# Tuning a minibinder against MarR, substitution by substitution

The target is the multiple antibiotic resistance protein MarR from Actinomycetes: MVDSDAARAWGNLQQLYGAVRRLLDQRIEAEAGCSLADHDLLTALRCSERGQLQMLDLADRLGVTRGGLTRIIDRHVDRGWVRRVRPESNRREVYAVLTDEGGRVLEQARAVYLRVLSETLAEHLDAGELAGFLECSGKLVGELAESGCCPGLR

The starting binder is a 90-residue miniprotein: MYTAEEEIKALEKIVESAQGFMSAEDQAALKALLEMLKKGYEEGKLEEIKDEFYSALASSEEVQILYGPIFKKSYNALVELEKKKKKKKQ

Predicted complex (target, then binder):
Amino acid sequence: MVDSDAARAWGNLQQLYGAVRRLLDQRIEAEAGCSLADHDLLTALRCSERGQLQMLDLADRLGVTRGGLTRIIDRHVDRGWVRRVRPESNRREVYAVLTDEGGRVLEQARAVYLRVLSETLAEHLDAGELAGFLECSGKLVGELAESGCCPGLR
Amino acid sequence: MYTAEEEIKALEKIVESAQGFMSAEDQAALKALLEMLKKGYEEGKLEEIKDEFYSALASSEEVQILYGPIFKKSYNALVELEKKKKKKKQ
Repeated sequence: MVDSDAARAWGNLQQLYGAVRRLLDQRIEAEAGCSLADHDLLTALRCSERGQLQMLDLADRLGVTRGGLTRIIDRHVDRGWVRRVRPESNRREVYAVLTDEGGRVLEQARAVYLRVLSETLAEHLDAGELAGFLECSGKLVGELAESGCCPGLR
Repeated sequence: MYTAEEEIKALEKIVESAQGFMSAEDQAALKALLEMLKKGYEEGKLEEIKDEFYSALASSEEVQILYGPIFKKSYNALVELEKKKKKKKQ
């Protein structure tokens, strides 16, 4: 078997992703009382137009099944972070909507999120290294999004 | 050979990538910080602008957290390159 530079680069990315994701989850839980997954869901809602997304679109963005998303949203509704809305114009559409409390939790989690990324990435790289990483990773993400193999990347 | 131009280009790419991710106010702050470094290096006044540069960097918490380490490293690198340029002209 030929071990390639691409395979080694992928291995490094897997290790980096795993380590950073674990640290993010641990620190956000400790300091903001939610998980990294909660942070990502609430971020998707806040970054959307009017702070809401159809459940189908949210499932696509999060890379989960509709059943998986339903359970996740139920937990967020129980915590008062998200609510469901069915427009009168089309009652078959269900939207997840960020609440004020969800926004407050997100702001606490965002501060932790940014600090961890600074500590793990930005503090260890110079401008050239970070620019190179952004260029390469952005290029690859763009290629995958254009091929349609990973539609949630958009 | 590492140059001031290469350092500035790297910062330009980083600032460009922040568009759409940061608020308009923070994007403007990043562009102003970049411009301070470019002008300071061109005029040989990087050490004179140190306090102003660090003050501008601290004006936004998100800018300081995410970009502070990079901009501080770039400032220091450009100061060293400025010293080498002045030595070479002597």

The site is a mostly helical stretch of MarR, roughly E107 to E135, with a short loop at L125 and D126. It mixes leucines and small alanines with charged side chains. Every substitution below is in the binder, and every residue numbered above 90 is MarR's. All structures and binding effects here are computed, not measured.

At the start, binder helix 1 sets A10, L11 and I14 against MarR A127. I14 also reaches L130 and A131, while K13 touches A131 and forms a salt bridge with E135. On binder helix 4, E62 pairs with R110, I65 and L66 rest on L114, P69 meets E123, and I70 covers D126, A127 and L130. Binder K73 hydrogen-bonds to the backbone of A122, E123 and L125.

## 1. I70->A/K73->E

With I70->A/K73->E, the design is far inferior to the start by the score. It has no reliable pose, so only the old contacts offer an explanation. Alanine removes most of the side chain covering A127 and L130, and glutamate cannot donate lysine's hydrogen bonds to the MarR backbone. Either loss could be responsible.

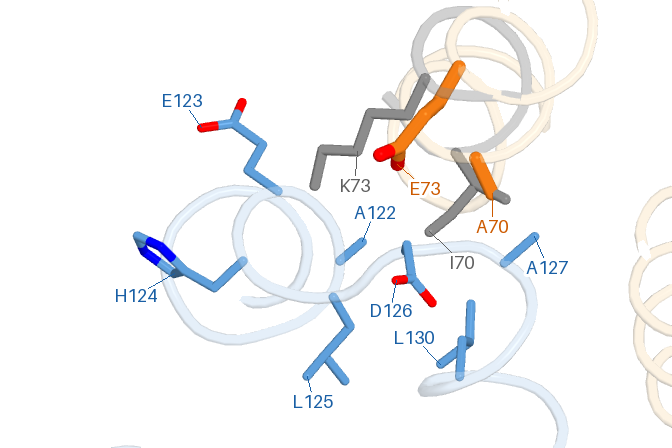
I70->A/K73->E near MarR A122 to A127 and L130, with old side chains in gray, new ones in orange and target residues in blue. Here and below, any dashes link polar atoms that lie close in one sampled model; the description keeps to bonds found in a majority of the models.

## 2. K13->G/L66->S

K13->G/L66->S is far inferior to the start by the score, and the binder cannot be placed with confidence. Glycine removes the charge that pairs with E135 and tends to destabilize helices. Serine puts a small polar group where leucine lies against L114. Both are plausible costs.

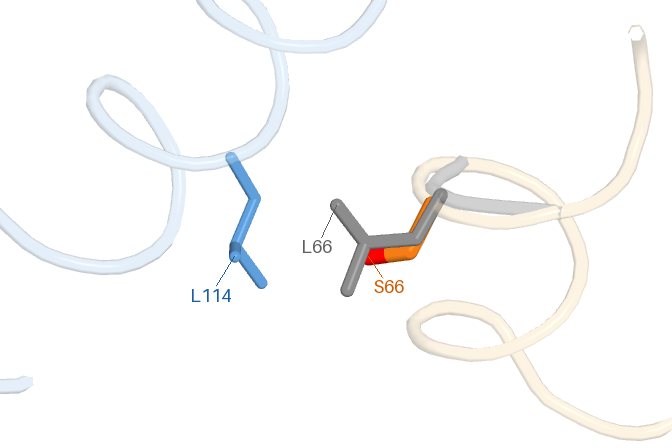
L66->S beside MarR L114, with the variant laid onto the earlier design's pose.

## 3. Y2->M/S17->A

By the score, Y2->M/S17->A is far superior to the start. In the binder's N-terminal loop, Y2 has no steady contact, whereas M2 lies against G128. On helix 1, S17 only grazes L134, but A17 packs against it, and alanine plausibly suits both the helix and this nonpolar neighbor.

Elsewhere, binder F21 gains a backbone hydrogen bond to R110 and contact with L114, and L66 reaches L117. Neither substitution can take the credit alone. Both carry forward in what is now the current lead.

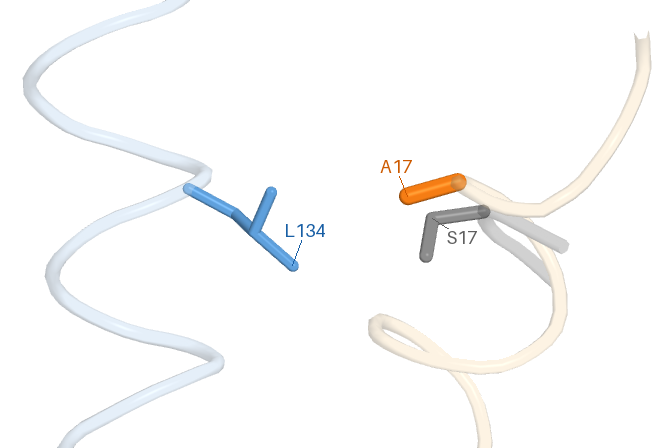
S17->A beside MarR L134.

## 4. I14->V/P69->Q

The design with I14->V/P69->Q is inferior to the current lead by the score. V14 keeps L130 and A131 but, one carbon smaller, no longer reaches A127. Q69 touches E123 as proline does, although nearby K73 loses its hydrogen bond to the A122 backbone. Thinner packing on helix 1 or a small shift on helix 4 could explain the drop.

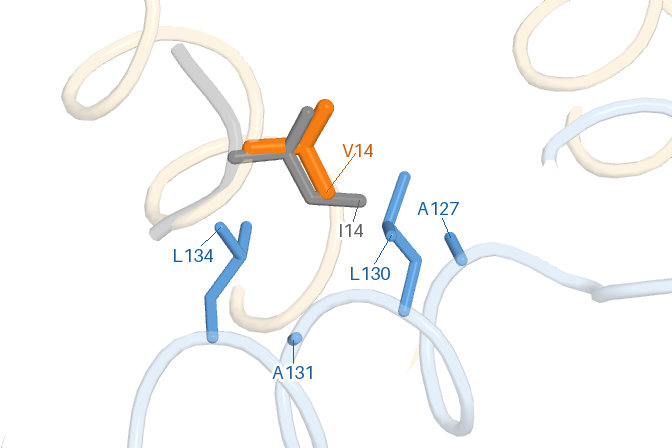
I14->V with MarR A127, L130, A131 and L134.

## 5. A10->V/A17->S

A10->V/A17->S comes out far inferior by the score, with no dependable pose. Restoring serine may weaken the L134 contact, but the starting binder docks with S17, so suspicion also falls on valine. A10 sits directly against A127, where a branched side chain may not fit.

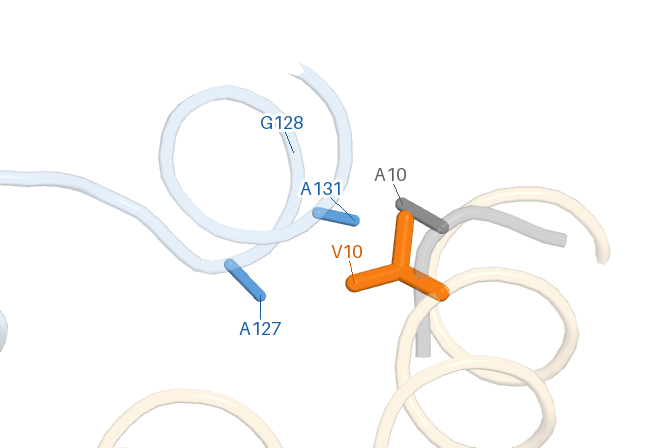
A10->V facing MarR A127, G128 and A131.

## 6. L11->W/K13->F

L11->W/K13->F is about level with the current lead by the score. W11 touches A127 just as leucine does, so its extra bulk finds no new partner. F13 gives up the salt bridge and lies across A131, L134 and E135, while A17 loses L134. These changes may cancel out, and neither substitution is kept.

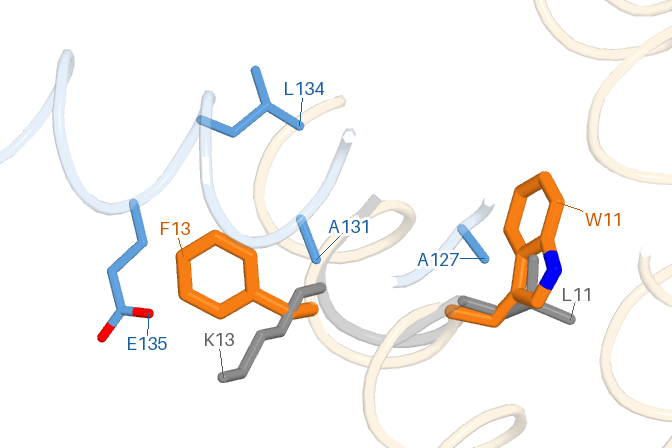
L11->W/K13->F with MarR A127, A131, L134 and E135.

## 7. E7->L/P69->E

The pair E7->L/P69->E gives a design far inferior by the score. Position 7 on helix 1 only brushes A127 with either side chain. The clearer change is on helix 4, where P69 rests on E123 but E69 holds no steady contact. Repulsion between the glutamates is a reasonable inference, especially as neutral glutamine keeps that contact in design 4.

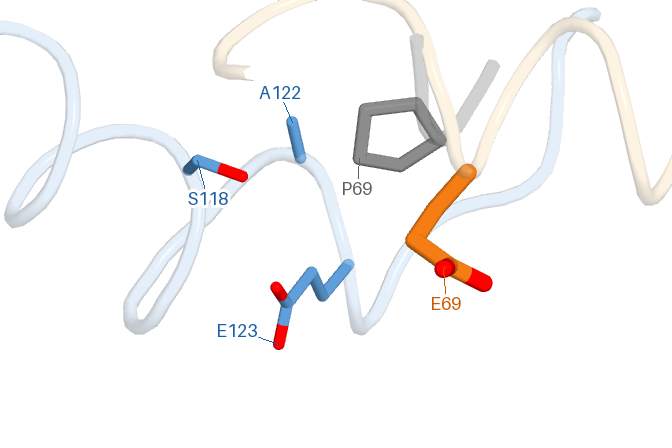
P69->E near MarR S118, A122 and E123.

## 8. K13->I/M22->F

With K13->I/M22->F, the design is superior to the current lead by the score. I13 packs against A131 and E135 without lysine's salt bridge, so that charge pair appears dispensable. In the loop after helix 1, M22 hardly reaches R110, whereas F22 settles on L114. Binder L66 also gains contact with S118.

Burying more of MarR's leucine under an aromatic ring may help, though the two substitutions are not tested apart. Both join M2 and A17 in the current lead.

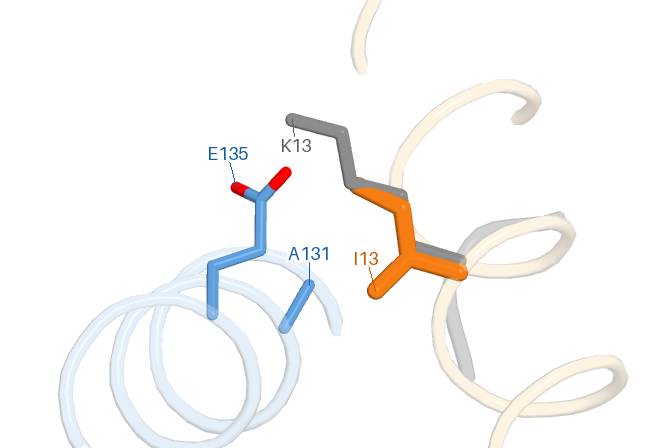
K13->I beside MarR A131 and E135.

## 9. I70->W/K73->L

By the score, I70->W/K73->L is far inferior. W70 keeps D126 and L130, adds A122 and hydrogen-bonds to the L125 backbone, but loses A127. L73 has no steady contact in place of lysine's hydrogen bonds.

Other contacts shift too: I13 reaches L134, E62 gains a salt bridge with MarR R46, L66 trades S118 for L114, and L11 leaves A127. The new contacts apparently fail to compensate for those lost around the MarR loop.

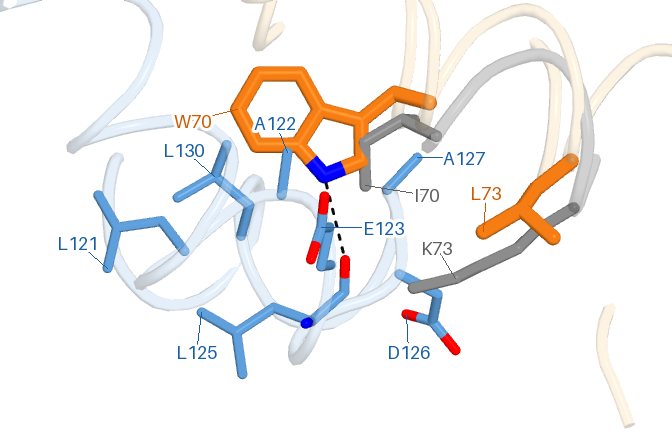
I70->W/K73->L with MarR A122, E123, L125, D126, A127 and L130.

## 10. A10->V/I70->A

A10->V/I70->A is far inferior by the score and yields no trustworthy complex. In the current lead, both positions touch A127, from different helices. Valine may crowd one side while alanine leaves a gap on the other. Each has already appeared in a design without a reliable pose, but neither has been tested alone.

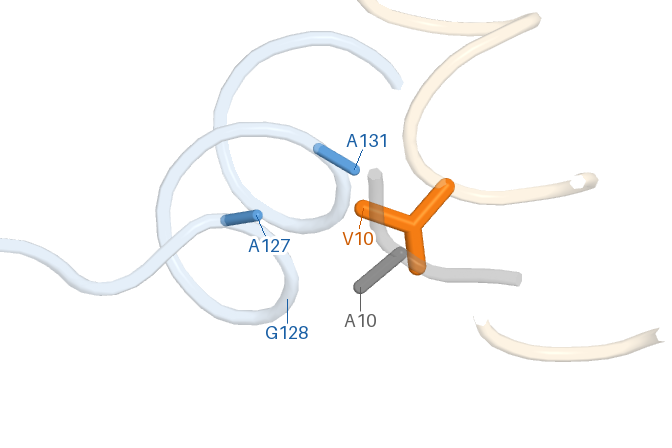
A10->V near MarR A127, G128 and A131.

## 11. A10->T/F21->E

The design carrying A10->T/F21->E is far inferior by the score, and its placement is uncertain. Threonine branches close to the backbone, as valine does, and may crowd A127 similarly. Glutamate removes the ring that loop residue F21 lays on R110 and L114. It could in principle pair with the arginine, but it is a poor replacement for that packing surface.

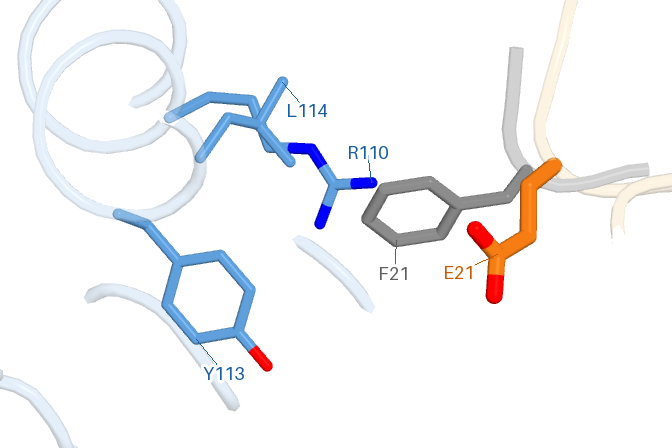
F21->E with MarR R110, Y113 and L114.

## 12. I13->V/E62->S

I13->V/E62->S proves inferior to the current lead by the score. V13 retains the contacts with A131 and E135. S62, however, loses the R110 salt bridge and only skims R110 and L114. That looks like the larger cost, even though serine also removes a negative charge sitting close to MarR E107.

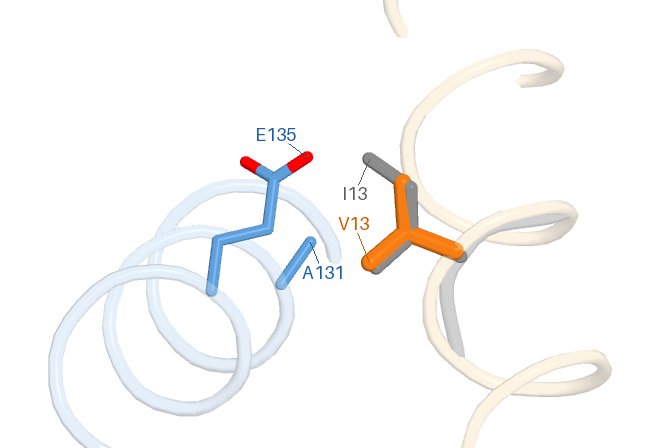
I13->V beside MarR A131 and E135.

## 13. A10->I/I70->L

With A10->I/I70->L, the result is far inferior by the score, and no convincing pose emerges. Leucine keeps the size and nonpolar character of I70 but changes its shape against D126, A127 and L130. Isoleucine adds considerable bulk at position 10. Crowding there fits the valine and threonine designs, although L70 may contribute.

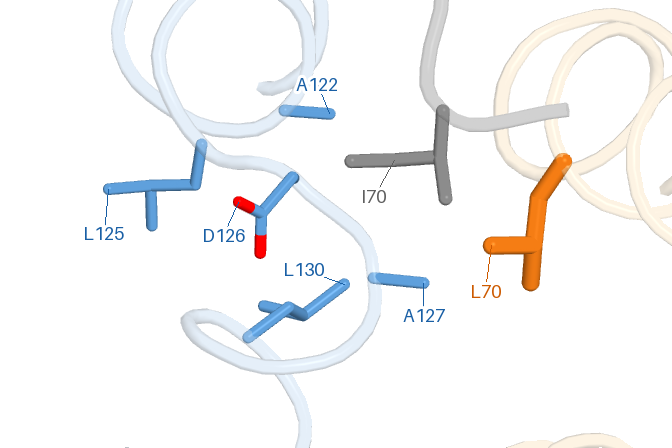
I70->L with MarR A122, L125, D126, A127 and L130.

## 14. L11->Y/I14->W

By the score, L11->Y/I14->W is far inferior, with no well-defined docking position. Both original side chains meet A127, and I14 also fits against L130 and A131. Large rings may hold helix 1 away from this surface. Since position 11 accepts tryptophan in design 6, W14 is the likelier obstacle.

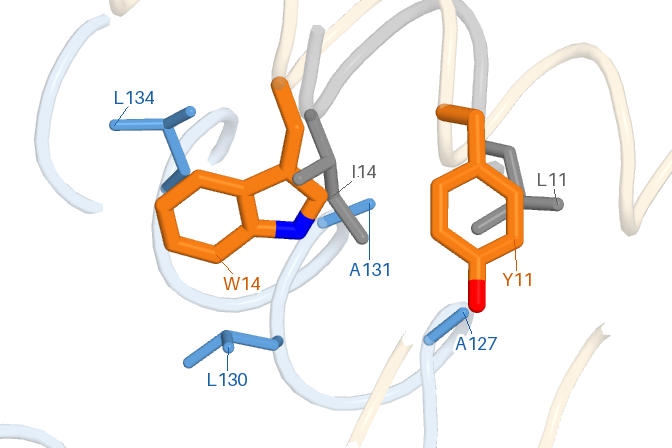
L11->Y/I14->W facing MarR A127, L130, A131 and L134.

## 15. I14->V/S74->R

I14->V/S74->R leaves the design far inferior by the score and without a reliable pose. V14 loses A127 in design 4, but that binder still docks. This casts suspicion on position 74 of helix 4, where serine just grazes A127 and a long, charged arginine may lack room. The designs differ elsewhere too, so the comparison is only suggestive.

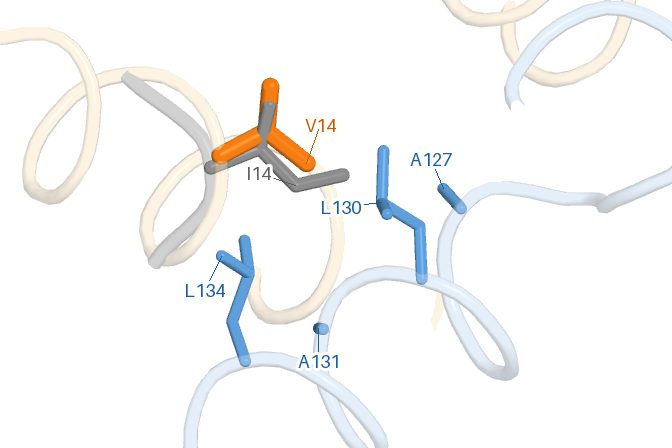
I14->V near MarR A127, L130, A131 and L134, with the variant laid onto the earlier design's pose.

## 16. F21->Y/K73->L

The combination F21->Y/K73->L is far inferior by the score. Y21 keeps the backbone hydrogen bond to R110 but loses the packing on R110 and L114, and F22 also leaves L114. L73 touches D126, yet its side chain cannot hydrogen-bond to the MarR backbone. Separate parts of the interface suffer together, so the cost cannot be assigned to one substitution.

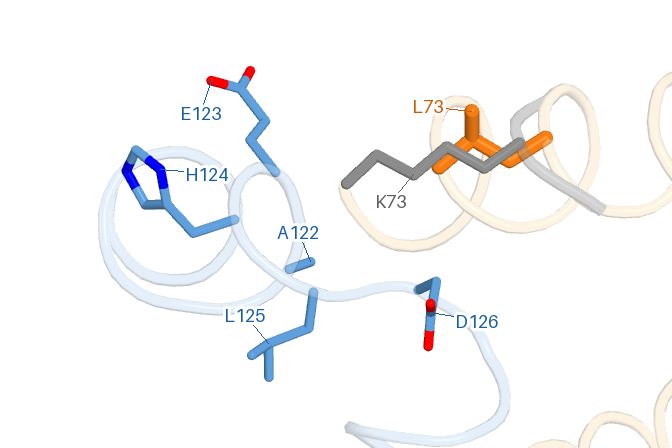
K73->L beside MarR A122 through D126.

## 17. L11->Y/I14->L

L11->Y/I14->L is inferior to the current lead by the score. Y11 loses steady contact with A127, while L14 retains A127, L130 and A131. Farther away, F22 leaves L114, L66 leaves S118, and I70 exchanges D126 for A122. Altered shapes on helix 1 may change how the whole binder sits.

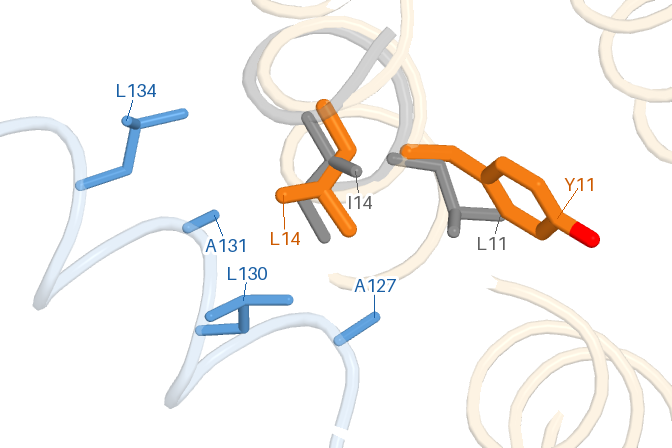
L11->Y/I14->L with MarR A127, L130, A131 and L134.

## 18. A17->M/E62->D

By the score, A17->M/E62->D is inferior. M17 still touches L134. D62 keeps the R110 salt bridge and the L114 contact but no longer packs against R110. Binder F22 also loses L114, and L66 loses S118. The shorter acid or the larger methionine may disturb the surrounding fit, even with the charge pair intact.

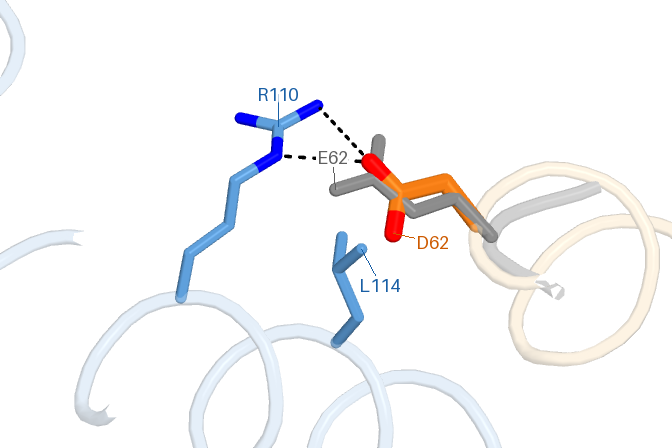
E62->D beside MarR R110 and L114.

## The best design and what MarR wants

The best overall is design 8, which carries Y2->M/K13->I/S17->A/M22->F. It is far superior to the start by the score, and its interface is predicted with confidence.

Its sequence is: MMTAEEEIKALEIIVEAAQGFFSAEDQAALKALLEMLKKGYEEGKLEEIKDEFYSALASSEEVQILYGPIFKKSYNALVELEKKKKKKKQ

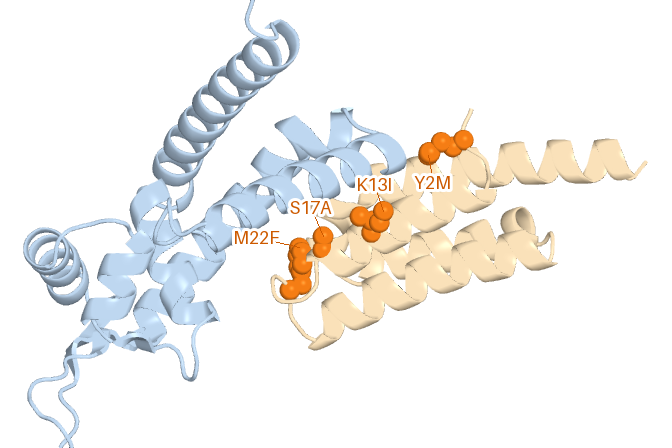
The whole final complex, with MarR in pale blue, the binder in pale orange and side chains that differ from the start as orange spheres.

Around MarR A127, L130 and A131, the predictions favor closely fitted nonpolar side chains: alanine at binder position 10, leucine at 11 and isoleucine at 14 and 70. Beside them, they favor A17 against L134 and M2 against G128. Position 13 appears more permissive and can be hydrophobic, with no need for a salt bridge to E135.

Around MarR R110 and L114, the favored arrangement is phenylalanine at binder positions 21 and 22, with glutamate at 62 supplying both charge and packing. I65 and L66 extend the contact toward L117 and S118. Near the MarR loop, the predictions favor proline at 69 against E123 and lysine at 73 to donate hydrogen bonds to the backbone.

They disfavor branched residues at binder position 10, resizing or reshaping I14 and I70, an acid at 21 or 69, a shorter side chain at 62, replacing K73, and arginine at 74. Because every design changes two residues at once, these preferences are inferences, best supported where several designs agree.